# A nanobody against bacterial 5-hydroxyisourate hydrolase

The target, 5-hydroxyisourate hydrolase: MGLSTHILDLVTGMPAKGVKVSLSIDGEPAGESVTNDDGRCTDLLGARPLKAGVYRLVFHAGDYLGRSDEPPFFDVIPIDFTVTDTERHYHVPLLLSPFGYSTYRGS

The starting nanobody (VHH): EVQLVESGGGLVQAGGSLRLSCAASGSTIGDKIVGWYRQAPGKQRVVVASILFGGQLLYSNSVKGRFTISRDNAKNTVYLQMNSLKPEDTAVYYCWLYDGSEDNYWGQGTQVTVSS

Co-folded model of the target and the binder:
Amino acid sequence: MGLSTHILDLVTGMPAKGVKVSLSIDGEPAGESVTNDDGRCTDLLGARPLKAGVYRLVFHAGDYLGRSDEPPFFDVIPIDFTVTDTERHYHVPLLLSPFGYSTYRGS
Amino acid sequence: EVQLVESGGGLVQAGGSLRLSCAASGSTIGDKIVGWYRQAPGKQRVVVASILFGGQLLYSNSVKGRFTISRDNAKNTVYLQMNSLKPEDTAVYYCWLYDGSEDNYWGQGTQVTVSS
Repeated sequence: MGLSTHILDLVTGMPAKGVKVSLSIDGEPAGESVTNDDGRCTDLLGARPLKAGVYRLVFHAGDYLGRSDEPPFFDVIPIDFTVTDTERHYHVPLLLSPFGYSTYRGS
Repeated sequence: EVQLVESGGGLVQAGGSLRLSCAASGSTIGDKIVGWYRQAPGKQRVVVASILFGGQLLYSNSVKGRFTISRDNAKNTVYLQMNSLKPEDTAVYYCWLYDGSEDNYWGQGTQVTVSS
């Protein structure tokens, strides 16, 4: 069951706790969660089977990044990806820095 | 099991150079994210330099132009070339590996001391 994400804070080398993550599928809201101590969301899709479509993860990083004395550069980070093979797991992590981020299809 | 073993730390005069090495075992480094972090006395451990997926290099502002991260995949080893060292570079330096999923790994650290 089929979709996961993980946020790693590249400044500390540690997971990013407390970041709100929302999911939509083909433009329709599908789930919302907050990253735990391991930087993971455990309930975005829940028990629902993966369906083919265009998925959007939105990482609400602004409050997390704004824990410093400076206002954050990034606020929301939307990532679109296509699911075609519904029999595989999709891991779509975020590597987060104050002025840059990376995402990729993980293993 | 994944292990990271740092070497190359020591005492050096300001303006000098050191090269840190990190030998990895239990995981290949070429398809991973690797980096160096440092912790000065009484401070949080923070990033110095990283090699991200695709080979993109990231440096903290305090070391740009002076430090170079690199890796040798055949030797499964990550390096940090540190030039123009300053007393504020004094810290324990840690090698770091992130497998791109949820697992990160830390070395035991190597002390770098820069005297004025």

Residues are numbered sequentially along each chain, without an antibody numbering scheme. All structures and changes in binding described here come from computation, not from experiment.

The site combines strands and loops of the target. It offers the nonpolar side chains of Leu8, Leu10 and Leu95, the ring of Tyr104, an accessible backbone from Leu10 to Gly13, and a polar area around His6 and Arg40.

In the starting model, the binder's framework residues Tyr37 and Val47 hydrogen-bond to that backbone. Ile33 in CDR1 rests on target Leu95, while Leu52 and Phe53 in CDR2 meet target Leu10 and Tyr104, respectively. CDR3 lies across target His6, Leu8, Gly13 and Arg40. Each mutant is built from, and compared with, the best design so far, called the reference.

## CDR2 and CDR3 around target Tyr104

The replacement F53R, in CDR2, underperforms the starting design in silico by a wide margin. Binder Phe53 lies against target Tyr104, whereas the arginine mutant cannot be placed reliably on the target. A flexible, charged side chain is plausibly a poor substitute for a ring here, though there are no trustworthy new contacts to inspect.

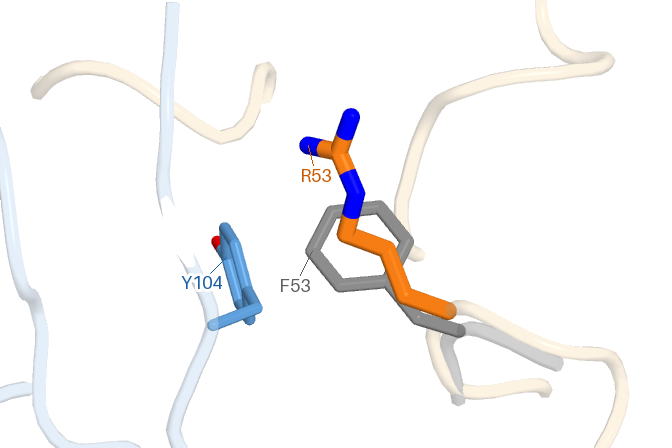
F53R beside target Tyr104, with the old side chain in gray, the new one in orange and the target in blue. Only one of the repeated predictions is pictured each time, with dashes for its possible hydrogen bonds; only those that persist from model to model count as bonds in the text.

G100Y, in CDR3, outperforms the starting design in silico and becomes the reference. Binder Gly100 reaches target Tyr104 through a backbone hydrogen bond, and the tyrosine packs against that residue instead. Elsewhere, binder Leu58 meets target Leu10, and binder Glu102 gains packing and a hydrogen bond with target His91. The benefit may come from the new ring, from these wider adjustments, or from both.

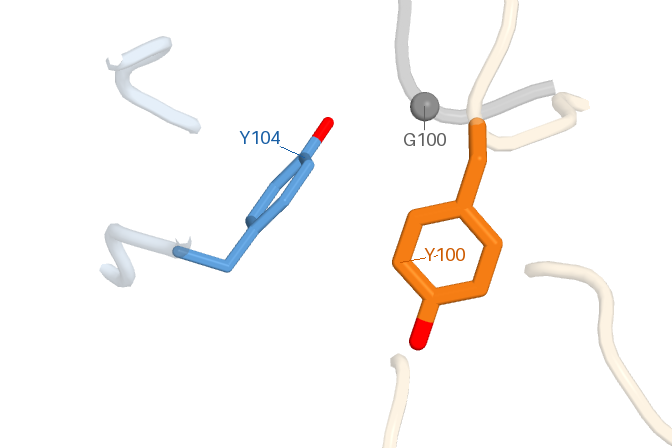
G100Y shown with target Tyr104.

## CDR3 across target His6, Leu8 and Arg40

With E102R, the mutant heavily underperforms the reference in silico. Binder Glu102 forms a salt bridge with target Arg40, hydrogen-bonds to target His91, and lies against both of them and target His6. Arginine keeps only a glancing contact with Arg40. Reversing the charge probably turns an attraction into a repulsion.

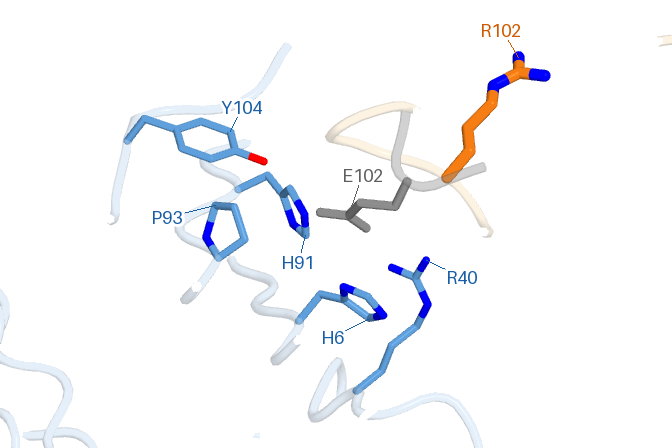
E102R among target His6, Arg40, His91, Pro93 and Tyr104.

Y98V underperforms in silico. Binder Tyr98 covers target His6 and Leu8 and hydrogen-bonds to the histidine, but the short valine reaches only Leu8. Binder Ile33 also loses target Leu95, and new contacts from binder Glu102 to target Pro93 and Tyr104 apparently do not compensate. Tyrosine may suit this mixed surface because it combines a broad ring with a polar hydroxyl.

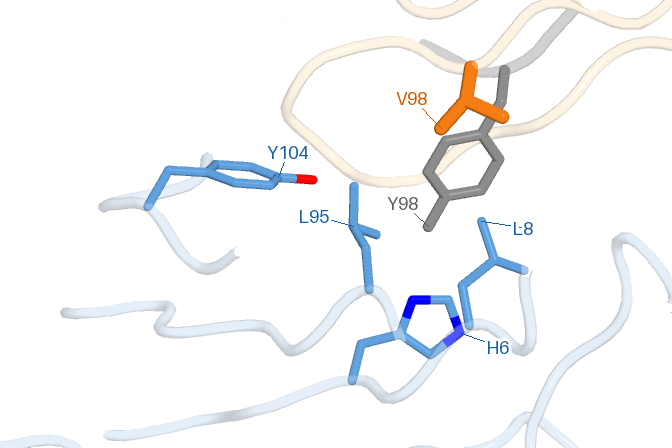
Y98V with target His6, Leu8, Leu95 and Tyr104.

At the same position, Y98R greatly underperforms the reference in silico. The model finds no dependable arrangement for this complex, so what replaces the tyrosine's contacts is unknown. Arginine is long and can donate hydrogen bonds, but its charge may be unwelcome beside target Leu8.

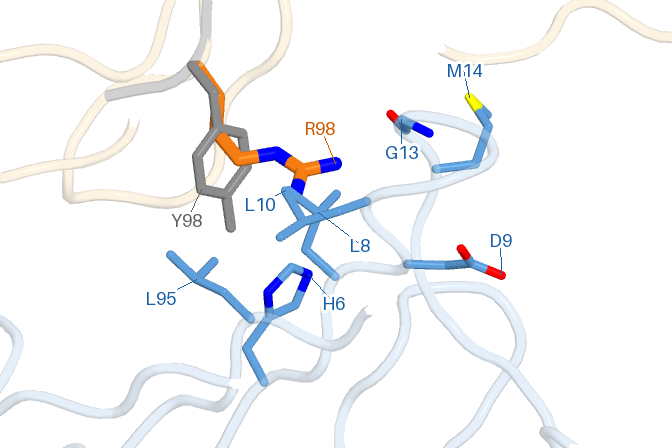
Y98R laid onto the reference's pose, near target His6, Leu8, Leu10 and Leu95.

The double mutant carrying Y98V and Y100I underperforms in silico. Binder Val98 again touches only target Leu8, while Ile100 merely grazes target Tyr104, Gly106 and Ser107. The salt bridge from binder Glu102 to target Arg40 disappears too. These branched side chains seem to lack the reach of the rings, but since Y98V is unfavorable alone, the part played by Ile100 is unclear.

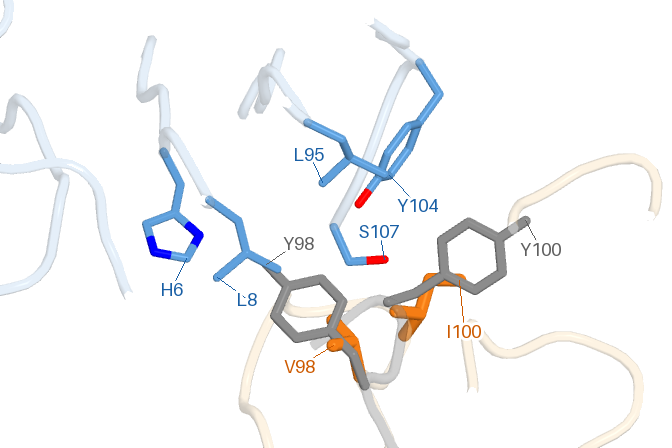
Y98V and Y100I with target His6, Leu8, Leu95, Tyr104 and Ser107.

In silico, E102K underperforms the reference by a long way. The glutamate's salt bridge and histidine contacts give way to a backbone hydrogen bond with target Arg40, and binder Phe53 leaves target Tyr104. Lysine and arginine differ in shape yet fare alike, which suggests that charge is the problem.

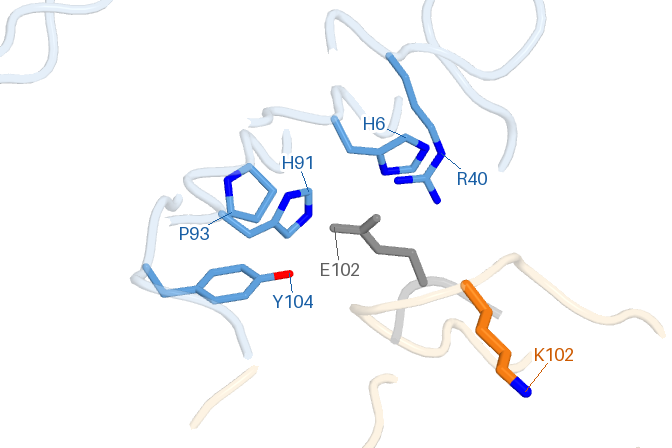
E102K near target His6, Arg40 and His91.

Pairing Y98W with Y100R gives a mutant that underperforms in silico. Binder Trp98 still covers target His6 and Leu8, but without the tyrosine's hydrogen bond. Binder Arg100 gives up the packing on target Tyr104 and only brushes target Ser107. Either loss could matter, and this mutant cannot separate them.

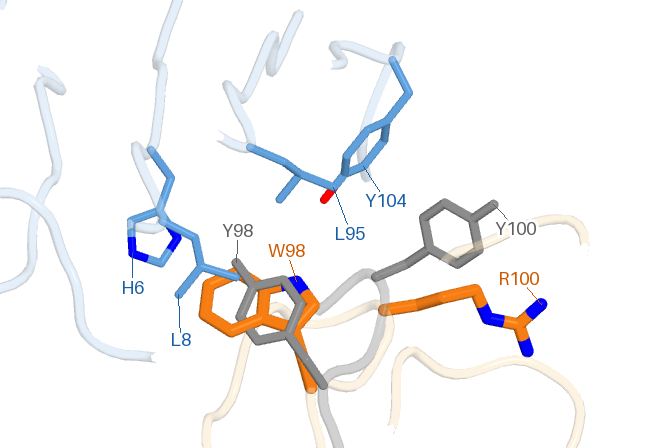
Y98W and Y100R with target His6, Leu8, Leu95 and Tyr104.

E102Q underperforms sharply in silico, leaving the G100Y design as the reference. Glutamine is about the size of glutamate and still lies against target His6, Arg40 and His91, but it makes neither the salt bridge nor the hydrogen bond to His91. This comparison changes charge while largely preserving shape. It suggests that avoiding a positive charge is not enough, and that the negative charge itself contributes.

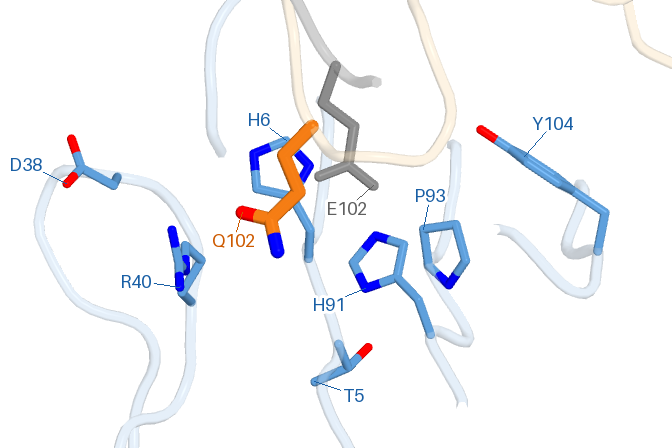
E102Q surrounded by target residues including His6, Asp38, Arg40 and His91.

## The CDR loops around target Leu95 and Tyr104

Together, F53W and Y100K outperform the reference in silico, and both are carried forward. Binder Trp53 keeps the phenylalanine's contact with target Tyr104 and extends to target Leu95. Binder Lys100, unlike the tyrosine it replaces, has no lasting contact with the target. A larger ring spanning more of the surface is an appealing explanation, but neither replacement is tested alone, so the gain belongs to the pair.

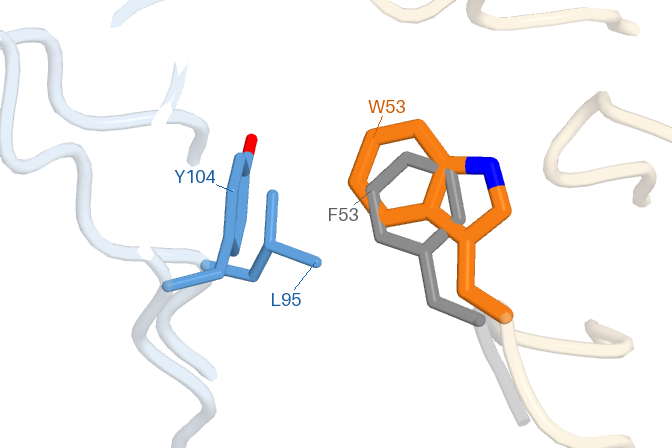
F53W with target Leu95 and Tyr104.

I33P, in CDR1, strongly underperforms this new reference in silico. Proline touches target Leu95 as isoleucine does, so the local contact does not explain the result. Farther away, binder Trp96 loses its packing and hydrogen bond with target Gly13, although other contacts form. Proline restricts the backbone and lacks an amide hydrogen, which may alter how the binder sits.

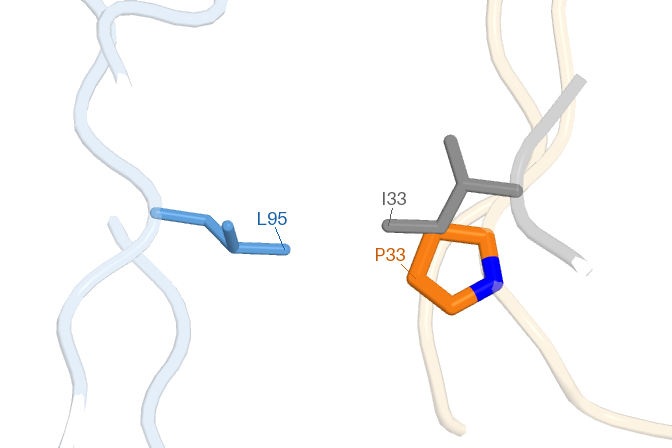
I33P beside target Leu95.

The W53I mutant underperforms in silico, and the gap is large. Isoleucine retains target Tyr104 but loses the tryptophan's contact with target Leu95. Taken with F53R, this points to a preference for a large aromatic side chain at binder position 53, although it does not directly compare tryptophan with phenylalanine.

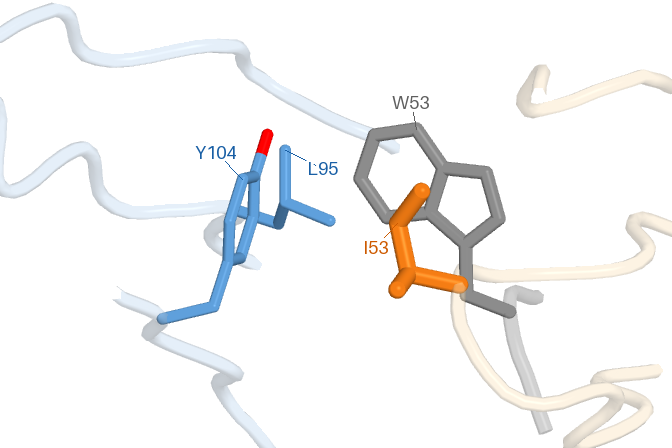
W53I with target Leu95 and Tyr104.

## The polar area at target Arg40

Made in the reference that now carries Trp53 and Lys100, E102Q again greatly underperforms in silico. This time the glutamine keeps the hydrogen bond to target His91 and adds another to target Tyr104, while the salt bridge to target Arg40 is lost. Neutral hydrogen bonds apparently cannot stand in for the carboxylate's charge.

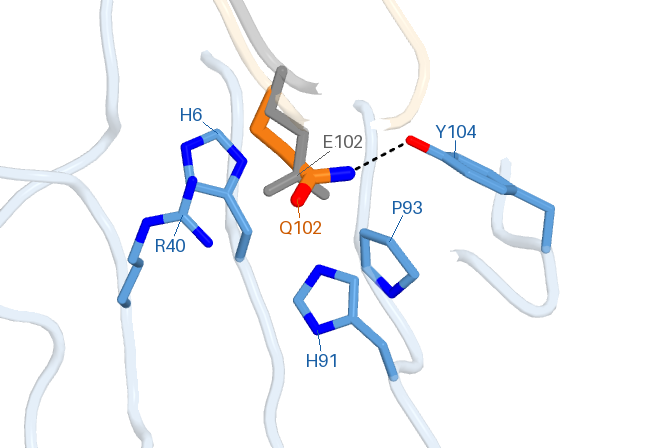
E102Q with target His6, Arg40, His91, Pro93 and Tyr104.

## The target leucines and the Gly13 to Pro15 stretch

L52M, in CDR2, underperforms the reference by a wide margin in silico. Binder Leu52 sits against target Leu10, whereas methionine only skims target Leu10 and Leu95. Binder Trp96 also loses its hydrogen bond to the backbone of target Gly13. Both side chains are nonpolar, so the difference probably lies in shape: branched leucine may fill this space better than the more flexible, unbranched methionine.

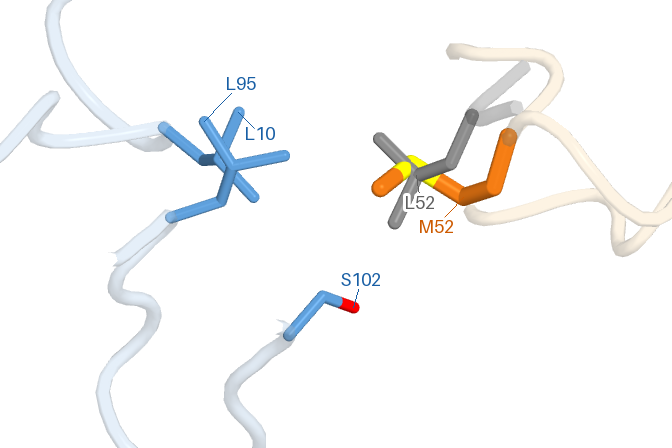
L52M near target Leu10, Leu95 and Ser102.

The replacement I33V underperforms in silico. Valine is one carbon smaller than isoleucine and scarcely reaches target Leu95. Binder Tyr98 trades its packing on target His6 for Leu95, and binder Trp96 loses its hydrogen bond to target Gly13. Even a small gap in the packing seems able to rearrange other contacts.

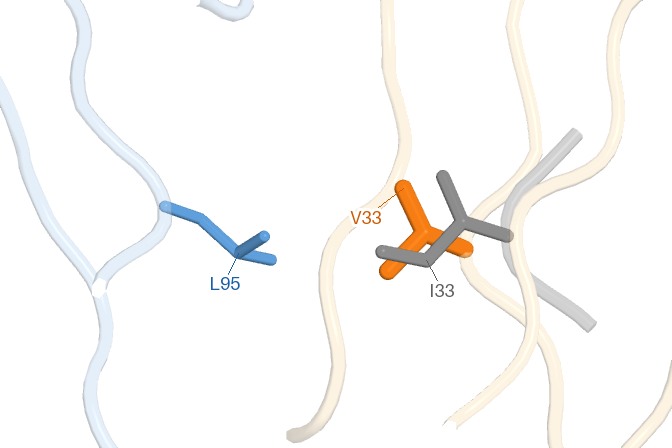
I33V beside target Leu95.

N104L, in the binder's CDR3, outperforms the reference in silico and is kept. In the reference, binder Asn104 has only marginal contact with target Leu8, Gly13 and Pro15. Leucine settles against target Met14 and Pro15. The likely benefit is that a loosely engaged polar group gives way to a side chain that covers nonpolar surface.

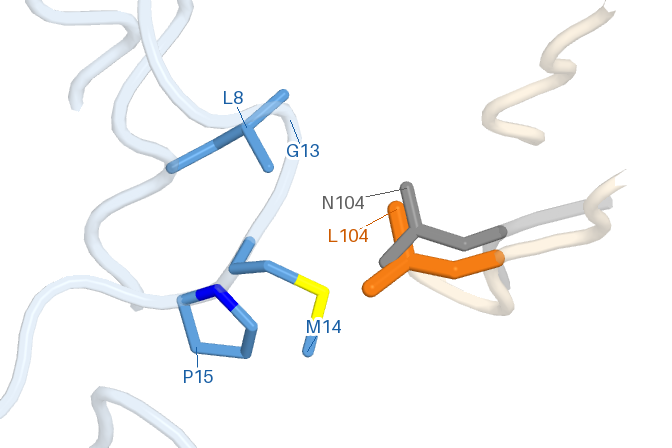
N104L with target Leu8, Gly13, Met14 and Pro15.

Against the reference carrying Leu104, I33T underperforms heavily in silico. Threonine makes only faint contact with target Leu95, and binder Leu104 exchanges target Met14 for Leu8. Threonine resembles valine in shape but carries a hydroxyl, so it may combine a short reach with the cost of placing a polar group beside a leucine.

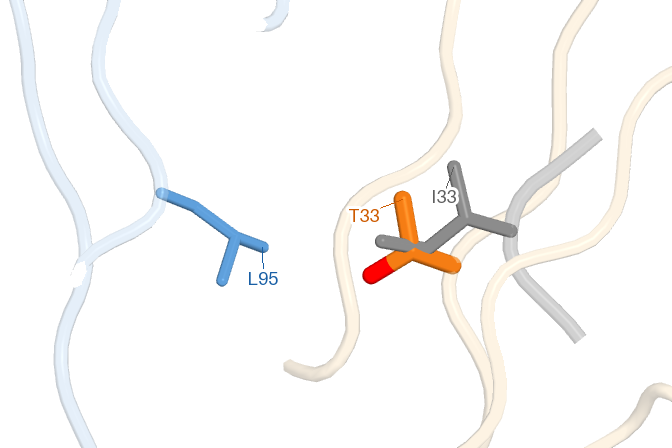
I33T beside target Leu95.

## The whole interface

The best design overall is the N104L mutant, which differs from the start by F53W, G100K and N104L. It far outperforms the starting nanobody in silico, and its interface is predicted with confidence.

Its sequence: EVQLVESGGGLVQAGGSLRLSCAASGSTIGDKIVGWYRQAPGKQRVVVASILWGGQLLYSNSVKGRFTISRDNAKNTVYLQMNSLKPEDTAVYYCWLYDKSEDLYWGQGTQVTVSS

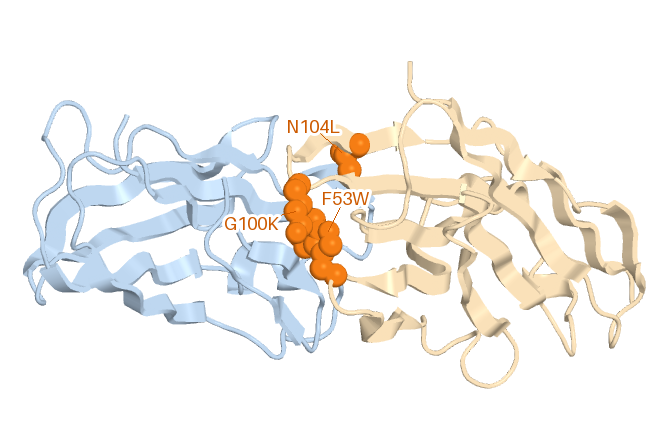
The final complex, with the target in pale blue, the binder in pale orange and the side chains that differ from the start as orange spheres.

On the polar part of this site, the predictions favor glutamate at binder position 102, facing target Arg40 and His91. Its neutral counterpart glutamine fares much worse, as do lysine and arginine. At binder position 98 they favor tyrosine, which covers target Leu8 and hydrogen-bonds to target His6, over a short valine or a charged arginine.

On the nonpolar part, they favor closely fitting binder side chains: Ile33 on target Leu95, Leu52 on target Leu10, a large aromatic such as Trp53 across target Leu95 and Tyr104, and Leu104 on target Met14 and Pro15. They argue against valine, threonine or proline at binder position 33, methionine at 52, and isoleucine or arginine at 53.

Binder position 100 appears able to do without a steady target contact, at least alongside Trp53. Binder Tyr37, Val47 and Trp96 hydrogen-bond to the target backbone between Leu10 and Gly13 in the final model, but no mutant tests what else those positions would accept.